The target was a bacterial DUF4258 domain-containing protein.

Target sequence: MNLEQVQELVREGKYFYYTHALTEAKKDGVEPEDIIAVILTGEIIEEYPERKRLLIYGRMANNLPLHVVCDYSAESLVIIPTVYIPDRRLWVRFRIRKPLRGEGRK

Starting minibinder sequence: QLSKADKKFLDSIEKIIIKFAKHSPYAEKIIQKMQKLYNNMLTAGSVSPEQRERMRKLVQELIAIEAKAQAQQ

A model of the two together, with the target as the first chain:
């Protein structure tokens, strides 16, 4: 499933948050409307085809970055298992995953 | 601000929605009603007795449709 297909399902209201994902997002001041807006206007920065998942990056109205995982394994519904504000120490410009420092290097 | 009982209820509904959304295309309309009601309760942070009863009826409808589909195979 491509980004346009995911976005169309979301526009139709055919999406579902994991309880934990939305609960944790609210602790960071991220509202459901912020999550939906990022899916609809953002870009794919990583793809996980074996798990049928996409990682979407975008900016919220307050200009903070947001990462939203979209699971398209259910053809009629987009599942949202994970939402977080990316850590600048782990991501170059919040879009490119950094290698773990010291892991496997020496 | 969900109570412990409300959180347990929503967790059980979450599992049902995920299971049937992935495996039951003929139950699509019921699943959509369930996910909309679930999303409303989760985002509001509360579960009313009326919402619990409405969700229970939807689960009963879902089970009935699955049983009919299996009987016709």
């Amino acid at each position: 499933m491509n980004l346009e297909q995911v976005q169309e399902l979301v526009r139709e209201g055919k999406y579902f948050y994991y309880t934990h994902a939305l609960t944790e997002a609210k602790k960071d001041g991220v509202e459901p409307e912020d999550i939906i807006a990022v899916i609809l206007t953002g870009e794919i920065i990583e793809e996980y085809p074996e798990r049928k998942r996409l990682l979407i990056y975008g900016r919220m109205a307050n200009n903070l970055p947001l990462h939203v995982v979209c699971d398209y394994s259910a053809e009629s519904l987009v599942i949202i298992p994970t939402v977080y504000i990316p850590d600048r120490r782990l991501w170059v410009r919040f879009r490119i995953r950094k290698p773990l420092r010291g892991e496997g290097r020496k | 601000q969900l109570s412990k009982a409300d959180k347990k209820f929503l967790d059980s509904i979450e599992k049902i929605i995920i299971k049937f959304a992935k495996h039951s295309p003929y139950a699509e309309k019921i699943i959509q009603k369930m996910q909309k009601l679930y999303n409303n309760m989760l985002t509001a942070g509360s579960v009313s007795p009326e919402q619990r009863e409405r969700m229970r009826k939807l689960v009963q409808e879902l089970i009935a449709i699955e049983a009919k589909a299996q009987a016709q195979q």

All structures and outcomes described here were computed with a predictive model rather than measured, and real binding may differ.

## Step 1: N39M

Following N39M, the binder was predicted to bind the target more weakly. Asn39, in the binder's second helix, had formed a hydrogen bond with the backbone of target Tyr15. An amide suits the exposed backbone of a strand, and methionine offers no equivalent. The variant could not be placed reliably, so the loss of this bond was only a plausible cause. The starting design remained the incumbent.

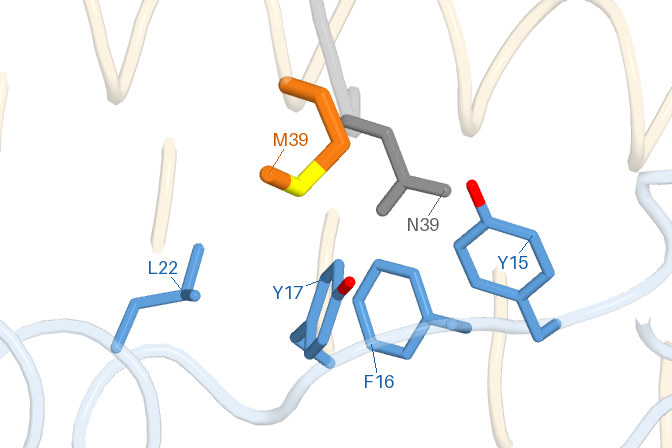
N39M near target Tyr15, Phe16 and Tyr17, with the old side chain in gray, the new in orange and target residues in blue. Each close-up shows one of several predicted models, with close polar atoms joined by dashes; the text counts only contacts that most of the models share.

## Step 2: K22F and Y38T

In simulations of the complex, the variant carrying K22F and Y38T was predicted to bind about as favorably as the incumbent. Lys22, in the first helix, had hydrogen-bonded to target Ser73 and lain against Ala74. Tyr38 had rested on target Phe16 and hydrogen-bonded to Tyr17 and Thr19. Because the variant's position was uncertain, the tie did not show these contacts to be dispensable. Neither substitution was kept.

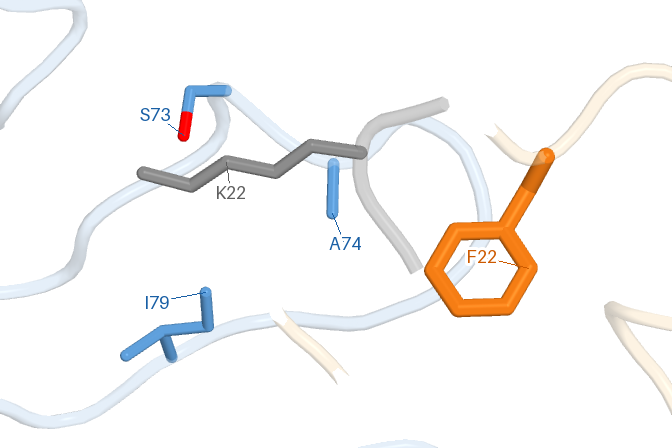
K22F, overlaid on the earlier design's pose, near target Ser73, Ala74 and Ile79.

## Step 3: L42M

Predicted affinity decreased after L42M. Leu42, in the second helix, had sat against target Thr19 and Leu22. A branched leucine may fit this helical surface better than a flexible methionine, but the model gave no dependable arrangement in which to check this. Leucine was retained.

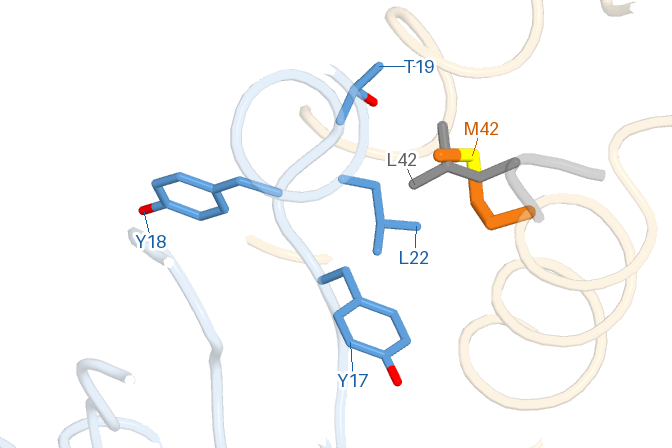
L42M beside target Tyr17, Thr19 and Leu22.

## Step 4: E14P

When E14P was introduced, the computed verdict was essentially no change. Glu14, in the first helix, had contacted target Phe16 and Tyr18 and hydrogen-bonded to Thr19, including its backbone. Proline cannot supply those bonds and tends to disrupt helices, so the contacts did not explain the tie. The variant's placement was also doubtful, and it was set aside.

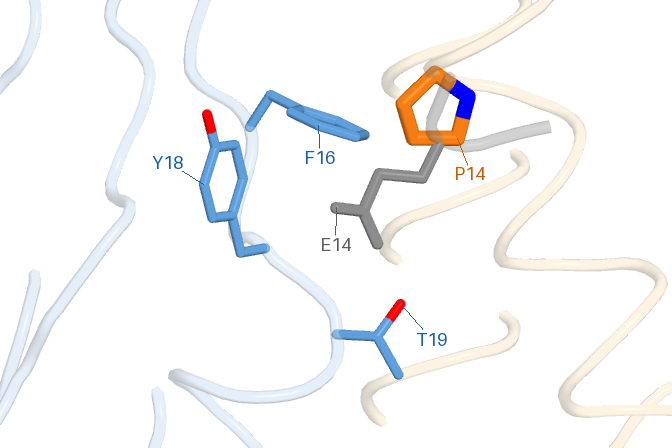
E14P, overlaid on the earlier design's pose, near target Phe16, Tyr18 and Thr19.

## Step 5: I18T

The modelled binding of the I18T variant far outperformed that of the incumbent. Ile18, in the first helix, had pressed against target Phe16 and Tyr18, whereas threonine only grazed these rings and Ile79. Binder Asn39 gained contact with Phe16 as Glu14 lost it. A smaller side chain may have let the helices settle more comfortably against the strand, although the contacts alone did not account for so large a gain. This variant became the incumbent.

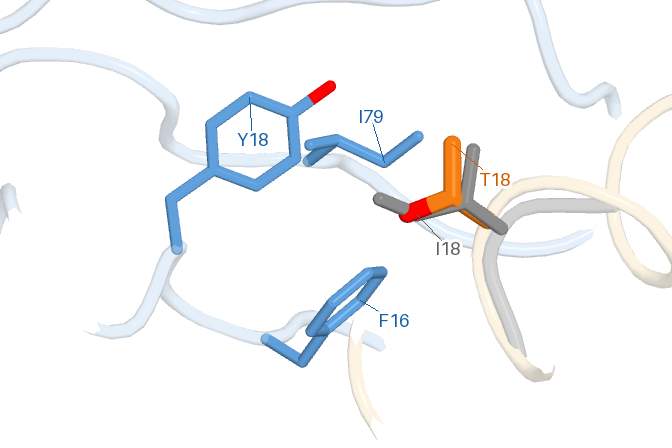
I18T facing target Phe16, Tyr18 and Ile79.

## Step 6: L10M

Judged against the incumbent, L10M greatly diminished predicted binding. Leu10, in the first helix, had made only glancing contact with target Thr19, and the methionine variant had no well-defined position on the target. So slight a contact hardly explained the loss; leucine may instead have supported the binder's own fold. The substitution was discarded.

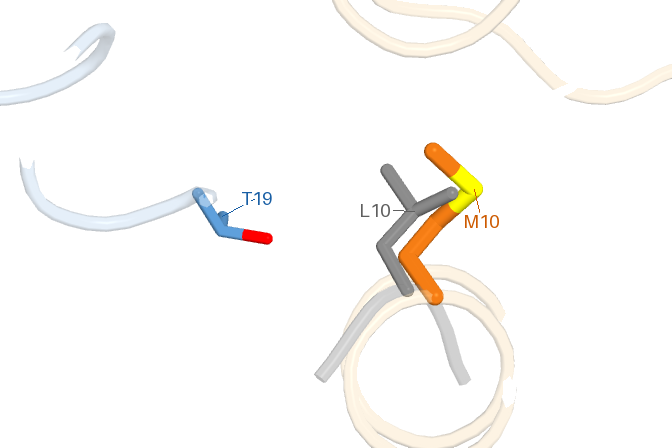
L10M near target Thr19.

## Step 7: A21G

With A21G, the binder was expected to bind more weakly. The methyl group of Ala21, in the first helix, had rested against target Leu77. Glycine merely brushed target Ala74 and Glu75, while binder Lys22 gained contact with Ser73 and Ala74. That gain apparently failed to offset the missing hydrophobic contact and glycine's poor helix propensity. Alanine stayed.

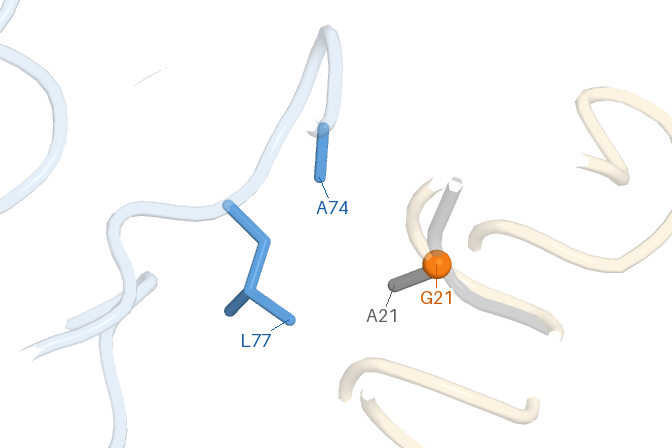
A21G near target Ala74 and Leu77.

## Step 8: E14V

In the simulated complex, the E14V variant was predicted to bind less favorably than the incumbent. Valine contacted target Phe16, Tyr18 and Ile79 but gave up the hydrogen bonds that Glu14 had made to Thr19. The binder shifted, bringing its Lys7 and Leu10 against Thr19 and its Asp11 against Tyr18. Binder Tyr38 also lost its bonds to Thr19, and Glu28 left target Ser76. Added nonpolar contact seemed a poor exchange for polar anchoring in this background, and the variant was dropped.

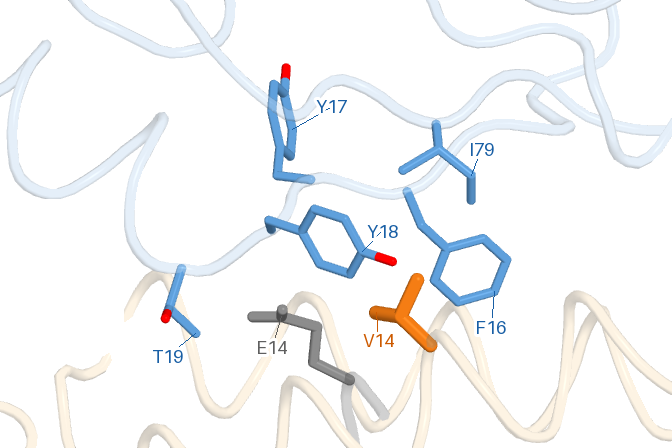
E14V among target Phe16, Tyr18, Thr19 and Ile79.

## Step 9: E14Q

Relative to the incumbent, computed affinity increased with E14Q. Glutamine preserved the hydrogen bonds to target Thr19 and the contact with Tyr18, and it also reached Phe16. Elsewhere, binder Lys22 came to lie against target Ser73. A neutral amide has the reach of glutamate but probably costs less to bury beside aromatic rings. E14Q was carried forward with I18T.

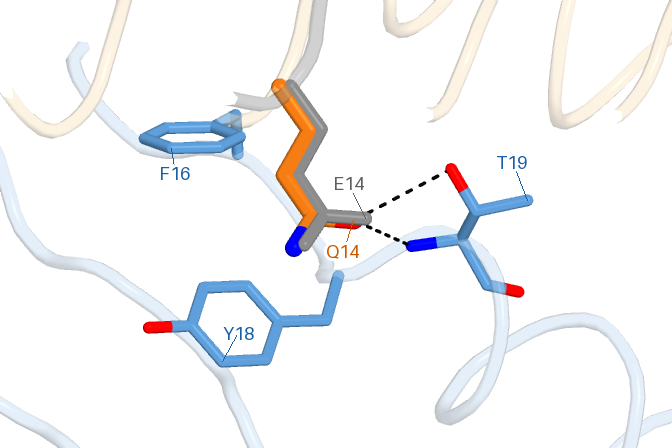
E14Q beside target Phe16, Tyr18 and Thr19.

## Step 10: K22T and Q35N

Once K22T and Q35N were introduced, the predicted result was a large impairment. Thr22 touched target Ser73 and Ala74 but lacked the lysine's hydrogen bond to Ser73. In the second helix, Gln35 had bonded to the backbone of target Gly13 and Tyr15 and contacted Phe16 and Leu77; the shorter asparagine held only Tyr15 and Phe16. Binder Ala21 also lost target Leu77, and Asn39 no longer lay against Phe16 and Tyr17. Insufficient reach at either position could have been responsible, and both substitutions were rejected.

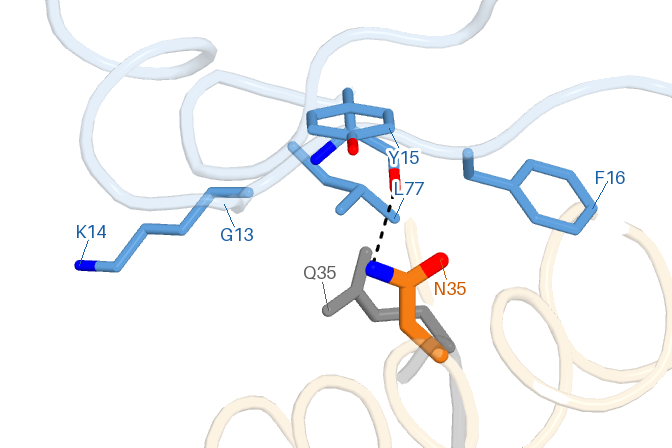
Q35N near target Gly13, Tyr15, Phe16 and Leu77.

## Step 11: K36R

Predicted binding of the K36R variant paralleled that of the incumbent. Lys36, in the second helix, had just reached target Gly13, and arginine skimmed Glu12, Gly13 and Lys14 without forming a salt bridge. Exchanging positive side chains at the rim of the interface evidently mattered little, and lysine was kept.

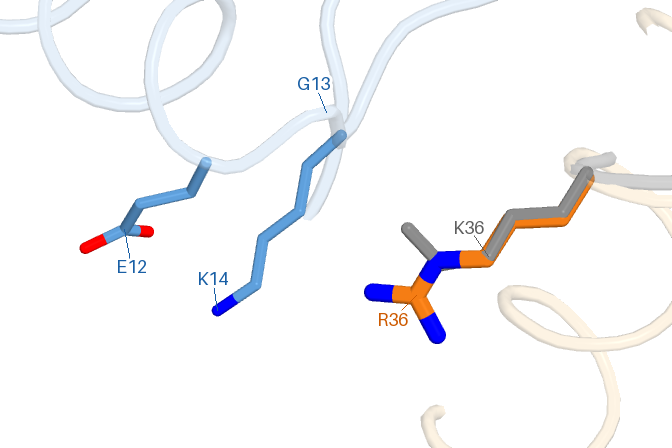
K36R near target Glu12, Gly13 and Lys14.

## Step 12: L42M

Tested against the current incumbent, L42M sharply reduced modelled binding. Methionine still contacted target Thr19 and Leu22, but other interactions gave way. Binder Asp11 lost its hydrogen bond to Thr19, Asn39 its close fit against Tyr17, and Thr43 its backbone hydrogen bond to target Lys26. Together with step 3, this suggested that the shape of leucine, beyond its hydrophobicity, helped seat the binder. Leucine again remained.

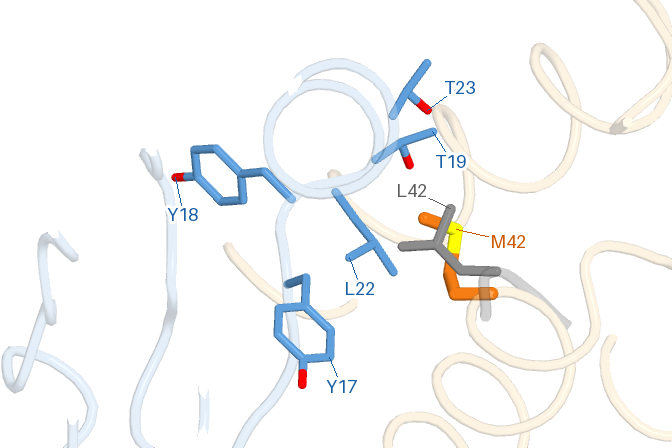
L42M beside target Tyr17, Thr19, Leu22 and Thr23.

## Step 13: Q14L and Q35V

After Q14L and Q35V, the binder was predicted to bind much more weakly. Leu14 stayed against target Phe16 and Tyr18, and Val35 against Phe16 and Leu77, but the glutamines' hydrogen bonds to Thr19, Gly13 and Tyr15 disappeared. Binder Ala21, Glu28 and Asn39 also drew away from target Leu77, Ser76 and Tyr17, respectively. The result was consistent with a need for polar partners along this backbone, though it could not be assigned to either substitution. Both glutamines were retained.

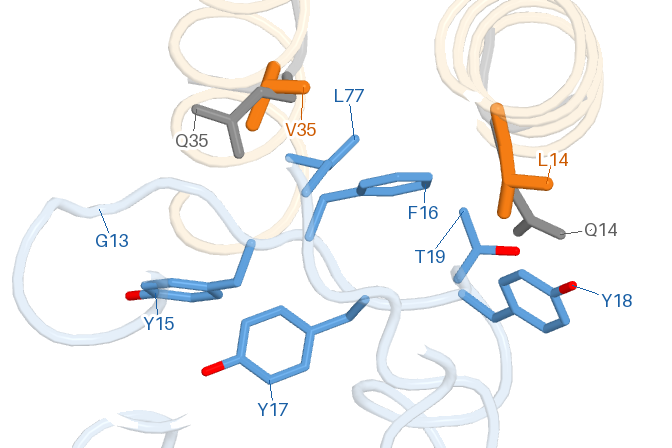
Q35V and Q14L along target Gly13, Tyr15, Phe16, Tyr18 and Thr19.

## Step 14: K22R and T43I

In simulation, the variant with K22R and T43I was predicted to bind more favorably than the incumbent. Arg22 kept the hydrogen bond to target Ser73 and added a salt bridge with Asp71, despite approaching the positive charge of target Arg53. In the second helix, Ile43 preserved the threonine's backbone bond to target Lys26 and its contact with Pro32, but lost Leu22. The salt bridge offered a likely explanation, although neither substitution was tested alone. Both entered the new incumbent.

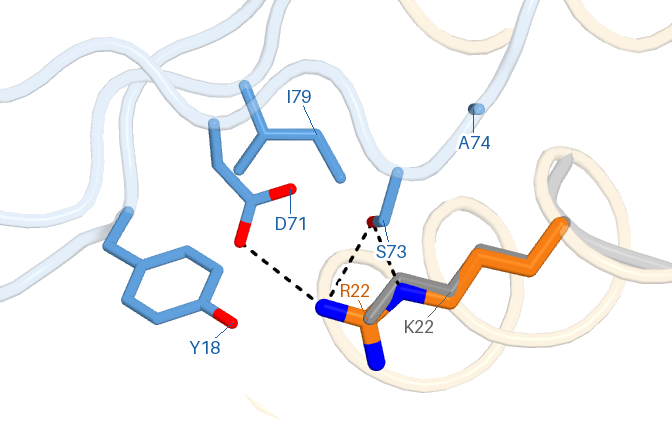
K22R near target Asp71, Ser73 and Ala74.

## Step 15: N39Y

Predicted affinity fell steeply following N39Y. Asn39 had by now been hydrogen-bonding to the backbone of target Tyr15 and Tyr17 while fitting against Phe16 and Tyr17. The tyrosine variant could not be positioned with confidence. Like methionine earlier, tyrosine was larger and lacked the amide, suggesting that this site required a compact backbone partner. Asparagine was kept.

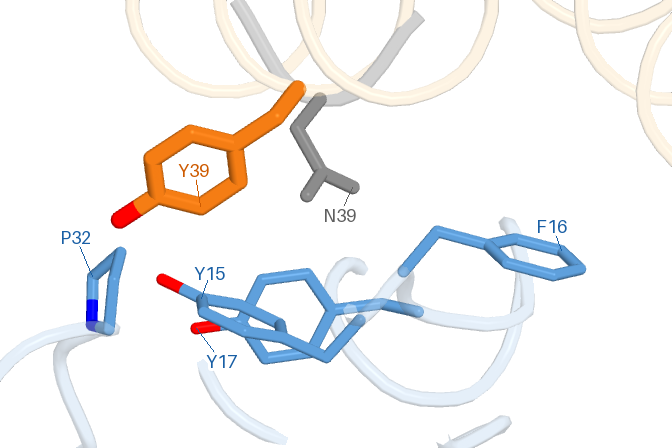
N39Y, overlaid on the earlier design's pose, near target Tyr15, Phe16 and Tyr17.

## Step 16: A21V

On introduction of A21V, the computed verdict was impairment. Valine maintained the contact with target Leu77 and added Ala74, but binder Asn39 lost its fit against target Tyr17. The extra bulk may have nudged the binder away from the strand, and valine, like glycine, favors helices less than alanine does. The incumbent was unchanged.

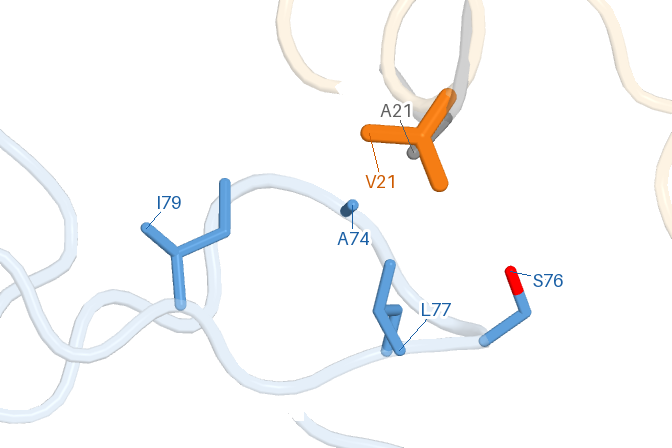
A21V near target Ala74, Ser76 and Leu77.

## Step 17: E28R and I31V

With E28R and I31V, expected binding roughly matched that of the incumbent. Both positions lay in the second helix, where Arg28 contacted target Ser76 as glutamate had, and Val31, like isoleucine, only skirted Leu77. Binder Ile43 gained contact with target Tyr17. These peripheral positions appeared tolerant, at least when changed together, and neither substitution was adopted.

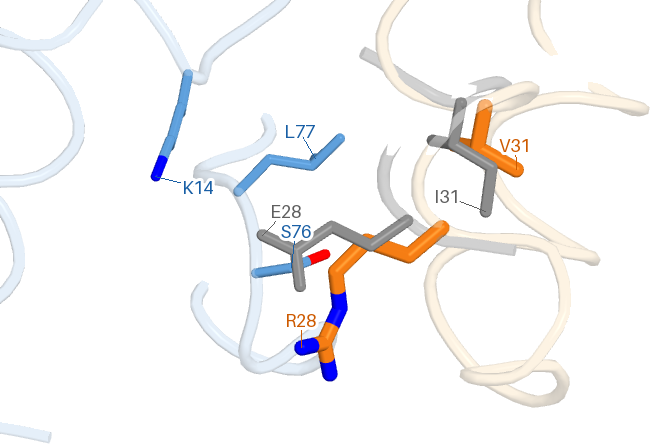
E28R and I31V near target Lys14, Ser76 and Leu77.

## The resulting design

The best design was that of step 14, carrying E14Q, I18T, K22R and T43I. It was predicted to bind far better than the starting design, and its interface was modelled with confidence.

Final sequence: QLSKADKKFLDSIQKIITKFARHSPYAEKIIQKMQKLYNNMLIAGSVSPEQRERMRKLVQELIAIEAKAQAQQ

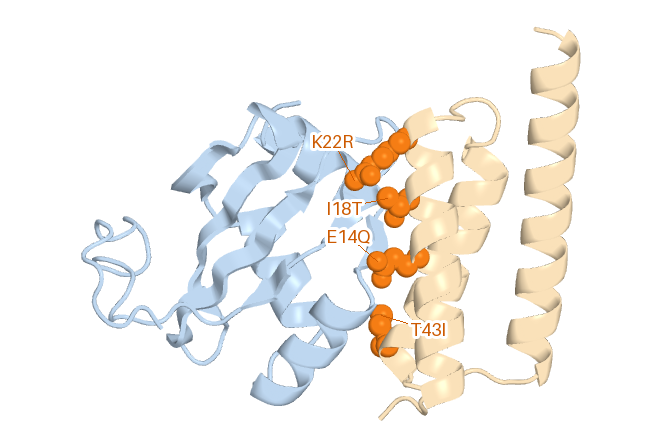
The final complex, with the target in pale blue, the binder in pale orange and side chains differing from the start as orange spheres.

The predictions favored a binder that hydrogen-bonded along the target from Gly13 to Thr19 while covering the aromatic rings there. Binder Gln35 and Asn39 supplied amides of suitable length for the backbone, and Gln14, Tyr38 and Asp11 converged on Thr19. Binder Ile17 and Tyr38 covered Phe16, with a small threonine preferred to isoleucine at position 18. At the flanks, the model favored alanine at 21 against target Leu77, leucine at 42 against Tyr17, Thr19 and Leu22, and the pairing of Arg22, near Asp71 and Ser73, with Ile43, near Pro32.

The changes to avoid, according to these predictions, were aliphatic replacements for the glutamines, larger side chains at 39, glycine or valine at 21, methionine at 10 or 42, and the joint shortening of 22 and 35. Positions 28, 31 and 36 accepted the substitutions tried with little computed effect.